Biochemist: The target is a bacterial protein with a 2Fe-2S ferredoxin-type domain.

Target sequence: MNGQGKQNAYIAMTQMTDGSIIVELARSGLTLTVPPGESILDAVRAAGIAATSNCEQGTCGACEVTVLAGVPDHFDAVLSPKDRAAGKTMMICCSGALSERLVLDL

Starting nanobody: QVQLVESGGGLVQPGGSLRLSCVDSRSRSGPYTMNWYRQAPGKERELVAALSSDGITAYADSVKGRFTISRDNAKNTVYLQMRDLKPEDTAVYYCNLRERLSGSSGPWGQGTQVTVSS

Modelled complex:
């Protein structure tokens, strides 16, 4: 069968966290997998990359970063509807991805 | 947590159409995004389509122009309209939702099987 009888592949599949997004940090050359429940900001910092924040609630704009590729899923209260639709920046403290993958200017 | 039920799958010939449904049985208090994923035999689960609370959509390149995600709030249902189906679209299709910093609402359910075969 499709490898379900194989040792490690089957176990890994049953423990995968679906809904994770892939975030490439273009300036750092790193690729992160951000699981559900974790912010992109937290994942970026855990990888040792400096990132600005303040409120971390999506209301102040301090965590805004440039999006080079992918489609953000905005949950902030800062950007205008036009800027959200354009998808050129996002608040990494609260927002995620509509696409599976984002490329950020970090 | 969210309980989502997928339906509408089936066997269809290449070039055919199907409409999948995802029914959300729980009330929601904040903005959320609805997603469709699929998993073909021997492959990893992949995101197919997403619809944000602002009405912004995103699609995988392999389905862009053929699939349309939409929402009927009166029925608490999200749809995936699939047109011009190809054998490579054969997979189990799953829905889930995403809230701020949340992923799927729990373990993946049974999904709905779509099979595209001559």
């Amino acid at each position: 069968m499709n490898g379900q009888g194989k040792q490690n592949a089957y176990i890994a599949m049953t423990q995968m966290t679906d809904g994770s997004i892939i975030v490439e940090l273009a300036r750092s050359g790193l690729t992160l997998t951000v699981p559900p429940g974790e912010s992109i900001l937290d994942a970026v910092r855990a990888a040792g990359i400096a990132a600005t924040s303040n409120c971390e609630q999506g209301t102040c704009g301090a965590c805004e970063v440039t999006v080079l590729a992918g489609v953000p899923d905005h949950f902030d209260a800062v950007l205008s509807p036009k800027d959200r639709a354009a998808g050129k920046t996002m608040m990494i403290c609260c927002s995620g991805a509509l696409s599976e993958r984002l490329v950020l200017d970090l | 947590q969210v309980q989502l039920v997928e339906s509408g799958g089936g066997l269809v010939q290449p070039g055919g159409s199907l409409r999948l449904s995802c029914v959300d049985s729980r009330s929601r208090s904040g903005p959320y995004t609805m997603n469709w994923y699929r998993q073909a035999p021997g492959k990893e689960r992949e995101l197919v389509a997403a619809l944000s609370s602002d009405g912004i959509t995103a699609y995988a390149d392999s389905v862009k122009g053929r699939f349309t995600i939409s929402r009927d709030n009166a029925k608490n249902t999200v749809y995936l309209q699939m047109r011009d189906l190809k054998p490579e679209d054969t997979a189990v299709y799953y829905c889930n939702l995403r809230e701020r910093l949340s992923g799927s609402s729990g373990p993946w359910g049974q999904g709905t099987q779509v099979t595209v075969s001559s």

Where is the site?

Structural biologist: Mostly on target loops, around Gly37, Asp73, Phe75 and Leu98. Every structure here is modeled, so each effect on binding is a prediction. Numbering is sequential along each chain, rather than by antibody convention. Swapped residues are the nanobody's; the residues they touch are the target's.

Biochemist: Arg100 in CDR3 hydrogen-bonds to the Glu56 backbone and lies against Gln57, Phe75 and Cys94. Is Arg100 to Ile predicted to bind more strongly, more weakly, or the same?

Structural biologist: More weakly, with no reliable placement. Isoleucine probably lacks the reach, and its side chain cannot hydrogen-bond.

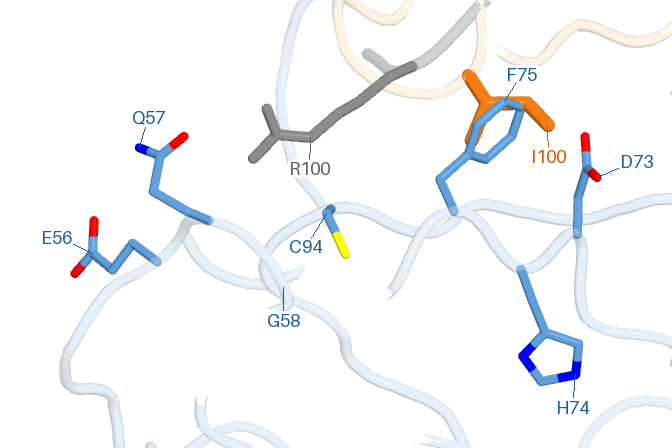
Arg100 to Ile, overlaid on the earlier pose near Glu56 and Phe75, with the old side chain gray, the new orange and target residues blue. Throughout, dashed lines are the polar contacts of just the one model drawn; the text follows the consensus of the predictions, so the two can differ.

Biochemist: Thr33 in CDR1 hydrogen-bonds to Asp73 and contacts Leu98; Ser104 in CDR3 grazes Asp18 and Pro36. Might Thr33 to Ser with Ser104 to Leu be expected to bind more poorly?

Structural biologist: No, binding should be similar. Ser33 keeps the hydrogen bond but loses its packing, while Leu104 reaches Met16 and Thr17. Gains and losses may cancel.

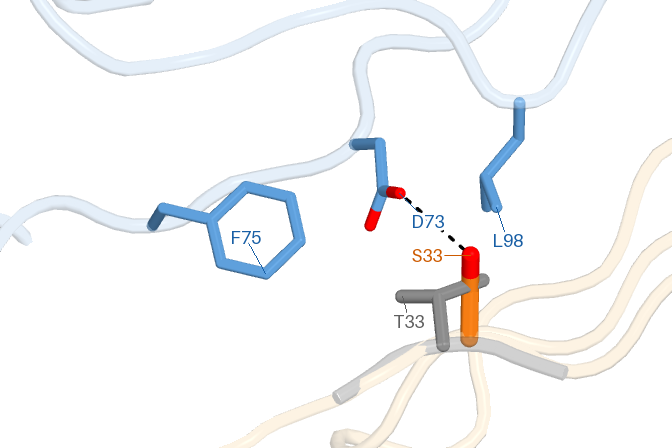
Thr33 to Ser beside target Asp73, Phe75 and Leu98.

Biochemist: Ser52 in CDR2 rests on Leu98. Does predicted binding survive Ser52 to Asp?

Structural biologist: No, it weakens, and the pose is uncertain. A carboxylate likely sits badly between hydrophobic Leu98 and acidic Asp73.

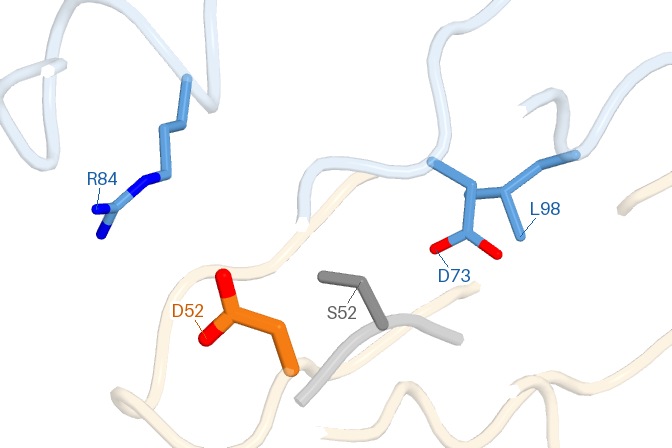
Ser52 to Asp near target Asp73, Arg84 and Leu98.

Biochemist: Ser53 in CDR2 has no steady partner, while Arg100 holds the Glu56 backbone. Up, down or flat: modeled binding after Ser53 to Tyr and Arg100 to Pro?

Structural biologist: Down, without a trustworthy pose. Losing arginine again is a plausible cause, though the swaps aren't separated.

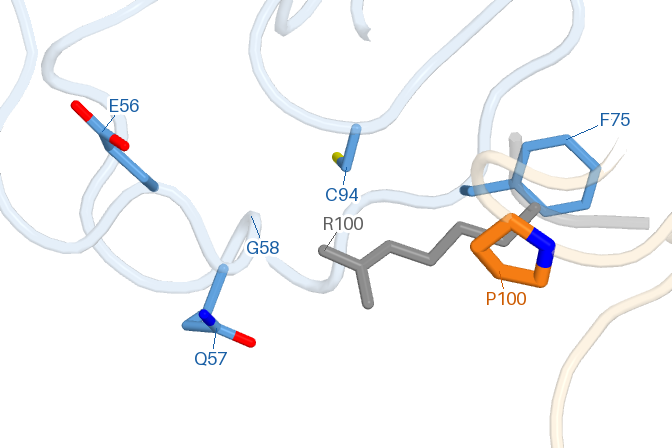
Arg100 to Pro near target Glu56, Gln57 and Phe75.

Biochemist: Arg98 in CDR3 skims Asp73, Phe75 and Ala97. Judge Arg98 to Gln, together with Ser52 to Val at Leu98 and Arg100 to Val at Phe75: does predicted binding drop?

Structural biologist: Yes, it drops. No convincing complex emerges, so I can't apportion blame.

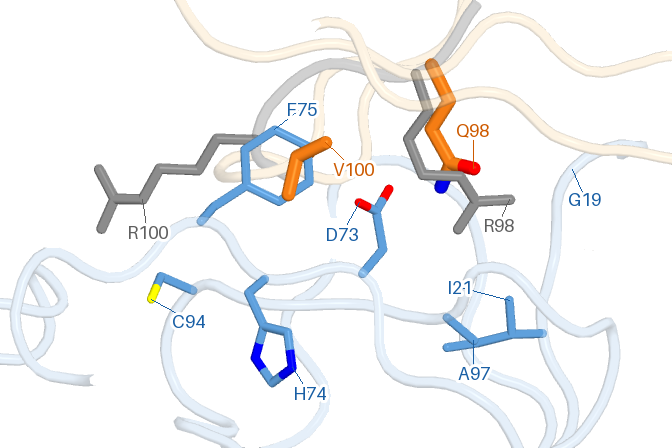
Arg100 to Val and Arg98 to Gln, overlaid on the earlier pose near target Asp73 and Phe75.

Biochemist: Ala50 in CDR2 also contacts Leu98. Which bin does the prediction put Ala50 to Pro in: stronger, weaker or unchanged?

Structural biologist: Weaker, with its position unresolved. Proline removes a backbone NH and may distort the strand facing Leu98.

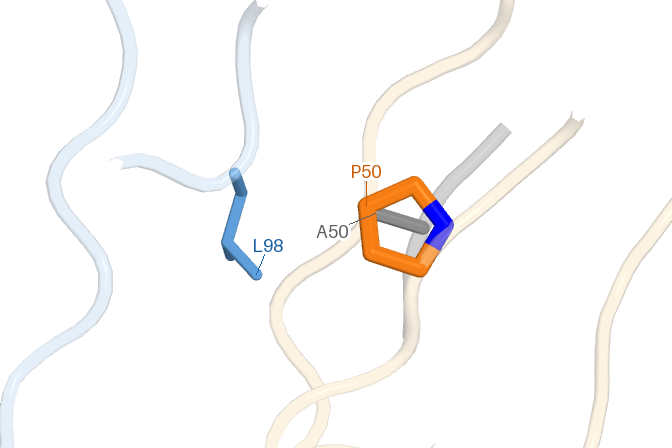
Ala50 to Pro beside target Leu98.

Biochemist: Ala58 in CDR2 nestles against Val71 and Leu98. Might Ala58 to Gly bind more poorly?

Structural biologist: Yes, poorer binding is expected, and the docking is doubtful. Glycine removes a contacting methyl and probably loosens the backbone.

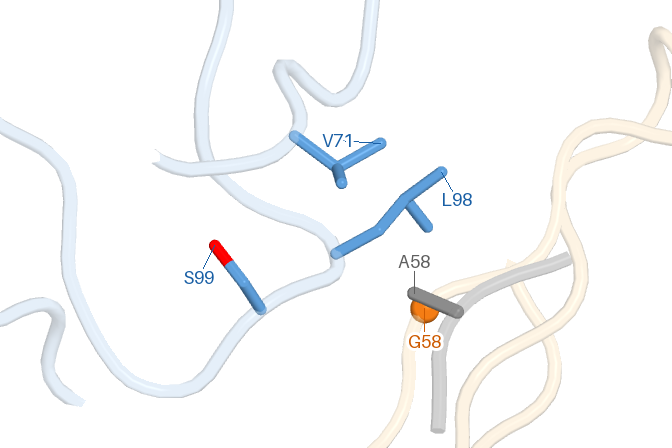
Ala58 to Gly near target Val71 and Leu98.

Biochemist: Ser104 only brushes Asp18 and Pro36. Does modeled binding survive Ser104 to Thr?

Structural biologist: Yes, about intact, although the pose is too uncertain to say what the added methyl does.

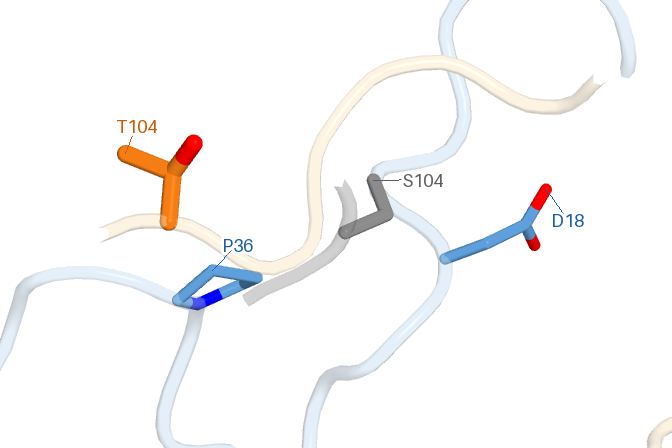
Ser104 to Thr, overlaid on the earlier pose near target Asp18 and Pro36.

Biochemist: Now Thr33 to Ser at Asp73, Ser53 to Phe at that partnerless position, and Ser104 to Phe beside Asp18. Is the forecast up, down or flat?

Structural biologist: Up, and this mutant becomes the incumbent, our best so far. Phe104 covers Met16 through Gly19 and forms a backbone hydrogen bond with Asp18. Ser33 still holds Asp73; Phe53 finds no steady contact. The broader CDR3 contact may explain it, but no swap is isolated.

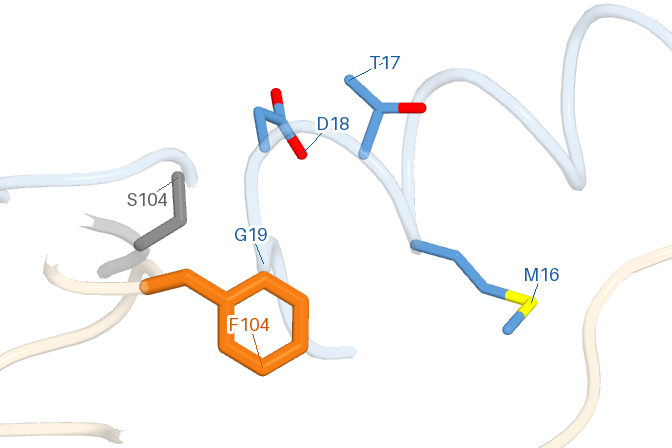
Ser104 to Phe near target Met16, Thr17, Asp18 and Gly19.

Biochemist: With Phe104 lying on that loop, judge Phe104 to Tyr: does computed binding drop?

Structural biologist: Yes, and no dependable pose remains. Perhaps the hydroxyl has no room or no partner.

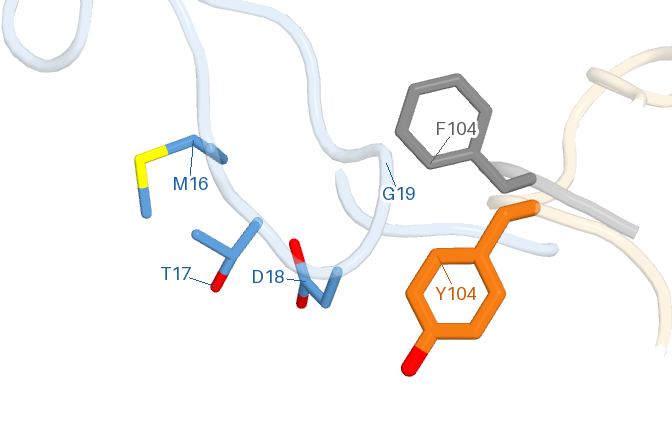
Phe104 to Tyr near target Met16 through Gly19.

Biochemist: Tyr32 in CDR1 grazes Phe75, Ser33 bonds to Asp73, and Leu51 in CDR2 skims Leu98. Sort Tyr32 to Asn, Ser33 to Ile and Leu51 to Ile, together: stronger, weaker or unchanged?

Structural biologist: Predicted weaker, with no clear placement. Ile33 lacks the hydroxyl that serine and threonine offer Asp73, a possible cause among several.

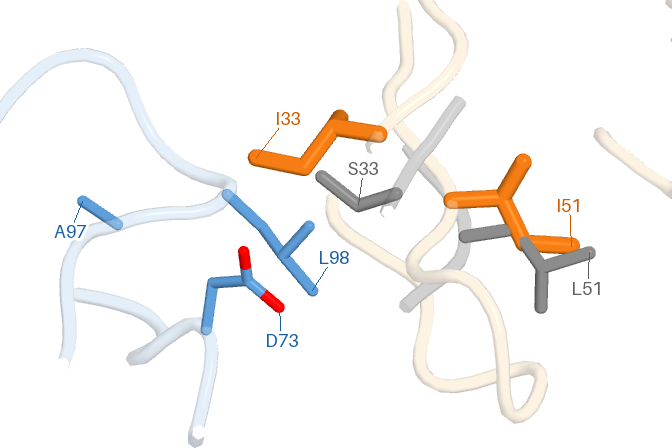
Ser33 to Ile and Leu51 to Ile near target Asp73 and Leu98.

Biochemist: Leu51 hardly meets Leu98. Might Leu51 to Arg alone be expected to bind more poorly?

Structural biologist: No, it should be similar. Arginine is equally peripheral, which probably explains the tolerance. The incumbent stays.

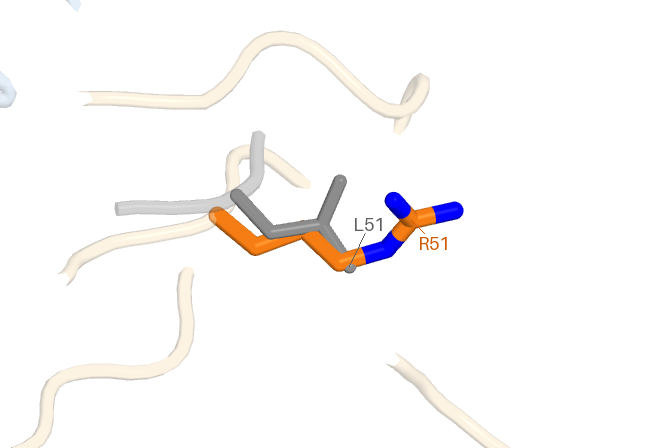
Leu51 to Arg, with no target residue close enough to draw.

Biochemist: Ser52 contacts Leu98, Arg100 engages Glu56 and Phe75, and Gly103 in CDR3 brushes Asp18 and Pro36. Does predicted binding survive Ser52 to Arg, Arg100 to Lys and Gly103 to Leu?

Structural biologist: No, it weakens sharply, leaving no credible pose. Arg52 may crowd Leu98, and lysine may not replace arginine's flat guanidinium, but the effects are entangled.

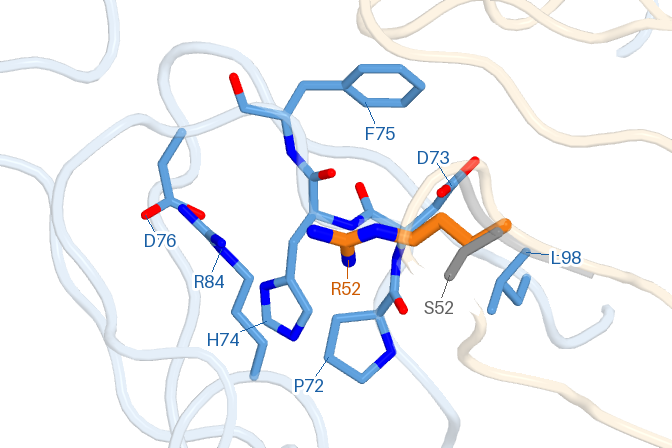
Ser52 to Arg, overlaid on the earlier pose near target Asp73, Arg84 and Leu98.

Biochemist: Gly103 scarcely reaches Asp18 and Pro36. Up, down or flat: modeled binding after Gly103 to Tyr?

Structural biologist: Flat, so it isn't kept. The ring contacts Ile21, Val34, Pro35, Pro36 and Gly96, and Tyr103 hydrogen-bonds to the Glu38 backbone. But the pose shifts, and the nanobody's framework trades contacts, losing Met16, Ser99 and Glu100 while gaining Val71 and Leu98. That exchange may offset the gain.

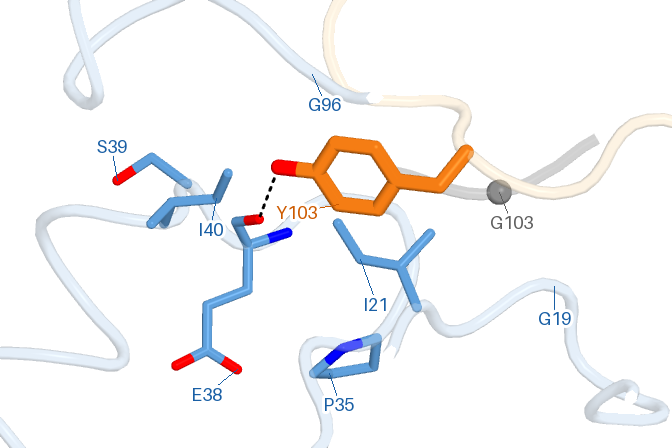
Gly103 to Tyr near target Ile21, Pro35 and Glu38.

Biochemist: In the incumbent, Arg98 hydrogen-bonds to the Gly19 backbone and Phe104 covers Met16 through Gly19. Judge Arg98 to Ser with Phe104 to Leu: does predicted binding drop?

Structural biologist: No, it climbs greatly, giving a new incumbent in a shifted pose. Ser98 hydrogen-bonds to Asp73. Leu104 sits among Gly19, Ile21, Leu98 and Glu100, bonding backbone to backbone with Gly19. In the nanobody's framework, Tyr37 bonds to the Leu98 backbone and Arg45 forms a salt bridge with Glu100. The smaller pair may permit closer seating; leucine at 104 brought no net gain in the earlier mutant that kept Arg98.

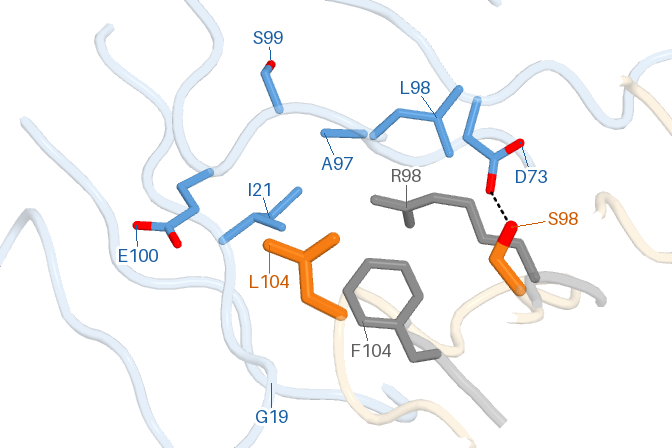
Phe104 to Leu and Arg98 to Ser, with the old binder overlaid on the new pose near target Gly19, Ile21 and Asp73.

Biochemist: Gly103 now grazes Gly19, Ile21 and Ala97. Which bin for Gly103 to Tyr here: stronger, weaker or unchanged?

Structural biologist: Predicted stronger, and it becomes the incumbent. Tyr103 fills a pocket lined by Ile21, Val34, Pro35, Pro36, Ile40 and Gly96, hydrogen-bonding to the backbones of Glu38 and Ile40. Presumably it pays now because the nanobody is already seated to use that pocket.

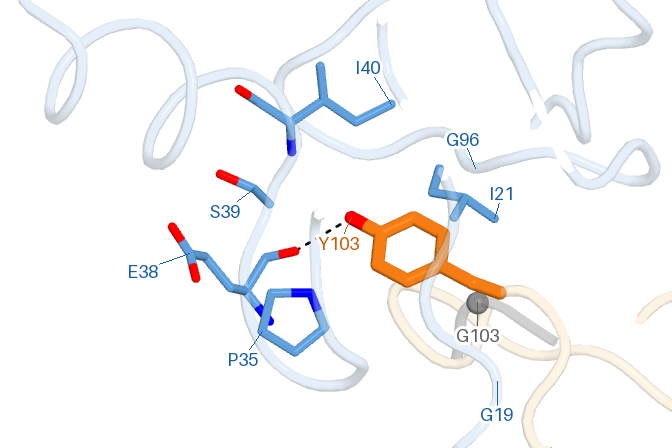
Gly103 to Tyr near target Ile21, Glu38 and Ile40.

Biochemist: Asn35 in CDR1 skims Leu98, Asp54 in CDR2 forms a salt bridge with Arg84, and Arg100 rests on Phe75. Might Asn35 to Glu, Asp54 to Gly and Arg100 to Tyr together bind more poorly?

Structural biologist: Yes, far poorer binding is expected, with no settled pose. The lost salt bridge, a charge near Leu98 and the missing arginine could each contribute.

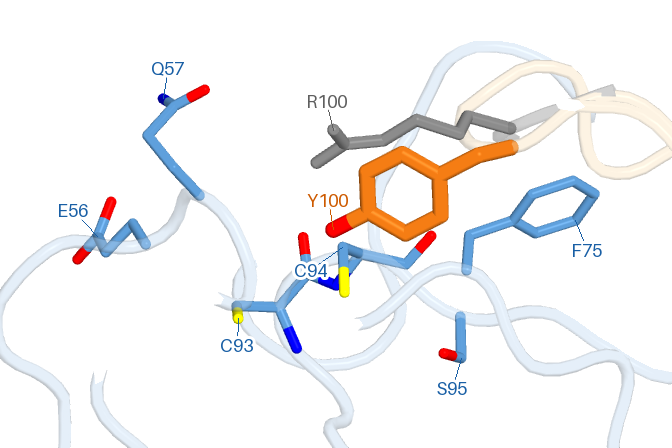
Arg100 to Tyr, overlaid on the earlier pose near target Glu56, Phe75 and Cys94.

Biochemist: Which design comes out best?

Structural biologist: The one carrying Ser33, Phe53, Ser98, Tyr103 and Leu104. It has a confidently modeled interface and is predicted to bind far better than the start.

Final sequence: QVQLVESGGGLVQPGGSLRLSCVDSRSRSGPYSMNWYRQAPGKERELVAALSFDGITAYADSVKGRFTISRDNAKNTVYLQMRDLKPEDTAVYYCNLSERLSYLSGPWGQGTQVTVSS

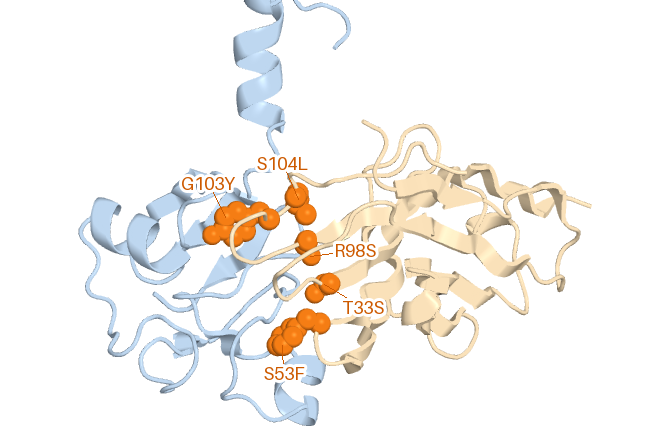
The final complex, with the target pale blue, the nanobody pale orange and side chains differing from the start as orange spheres.

Biochemist: So what does this target want?

Structural biologist: The predictions favor small hydroxyl side chains at nanobody positions 33 and 98 for target Asp73, and leucine at 104 against Ile21 and Leu98. With those in place, tyrosine at 103 suits the hydrophobic pocket and its backbone partners. They favor keeping Arg100 on Phe75, where Pro31 and Phe53 also rest, and Leu101 against Gly37. Framework Tyr37 and Leu47 hold target Leu98, while Arg45 and Asp54 pair with target Glu100 and Arg84.

They argue against proline at 50, glycine at 58, aspartate at 52 and, in the earlier pose, tyrosine at 104. Every mutant replacing Arg100 also fares worse, though only isoleucine appears alone.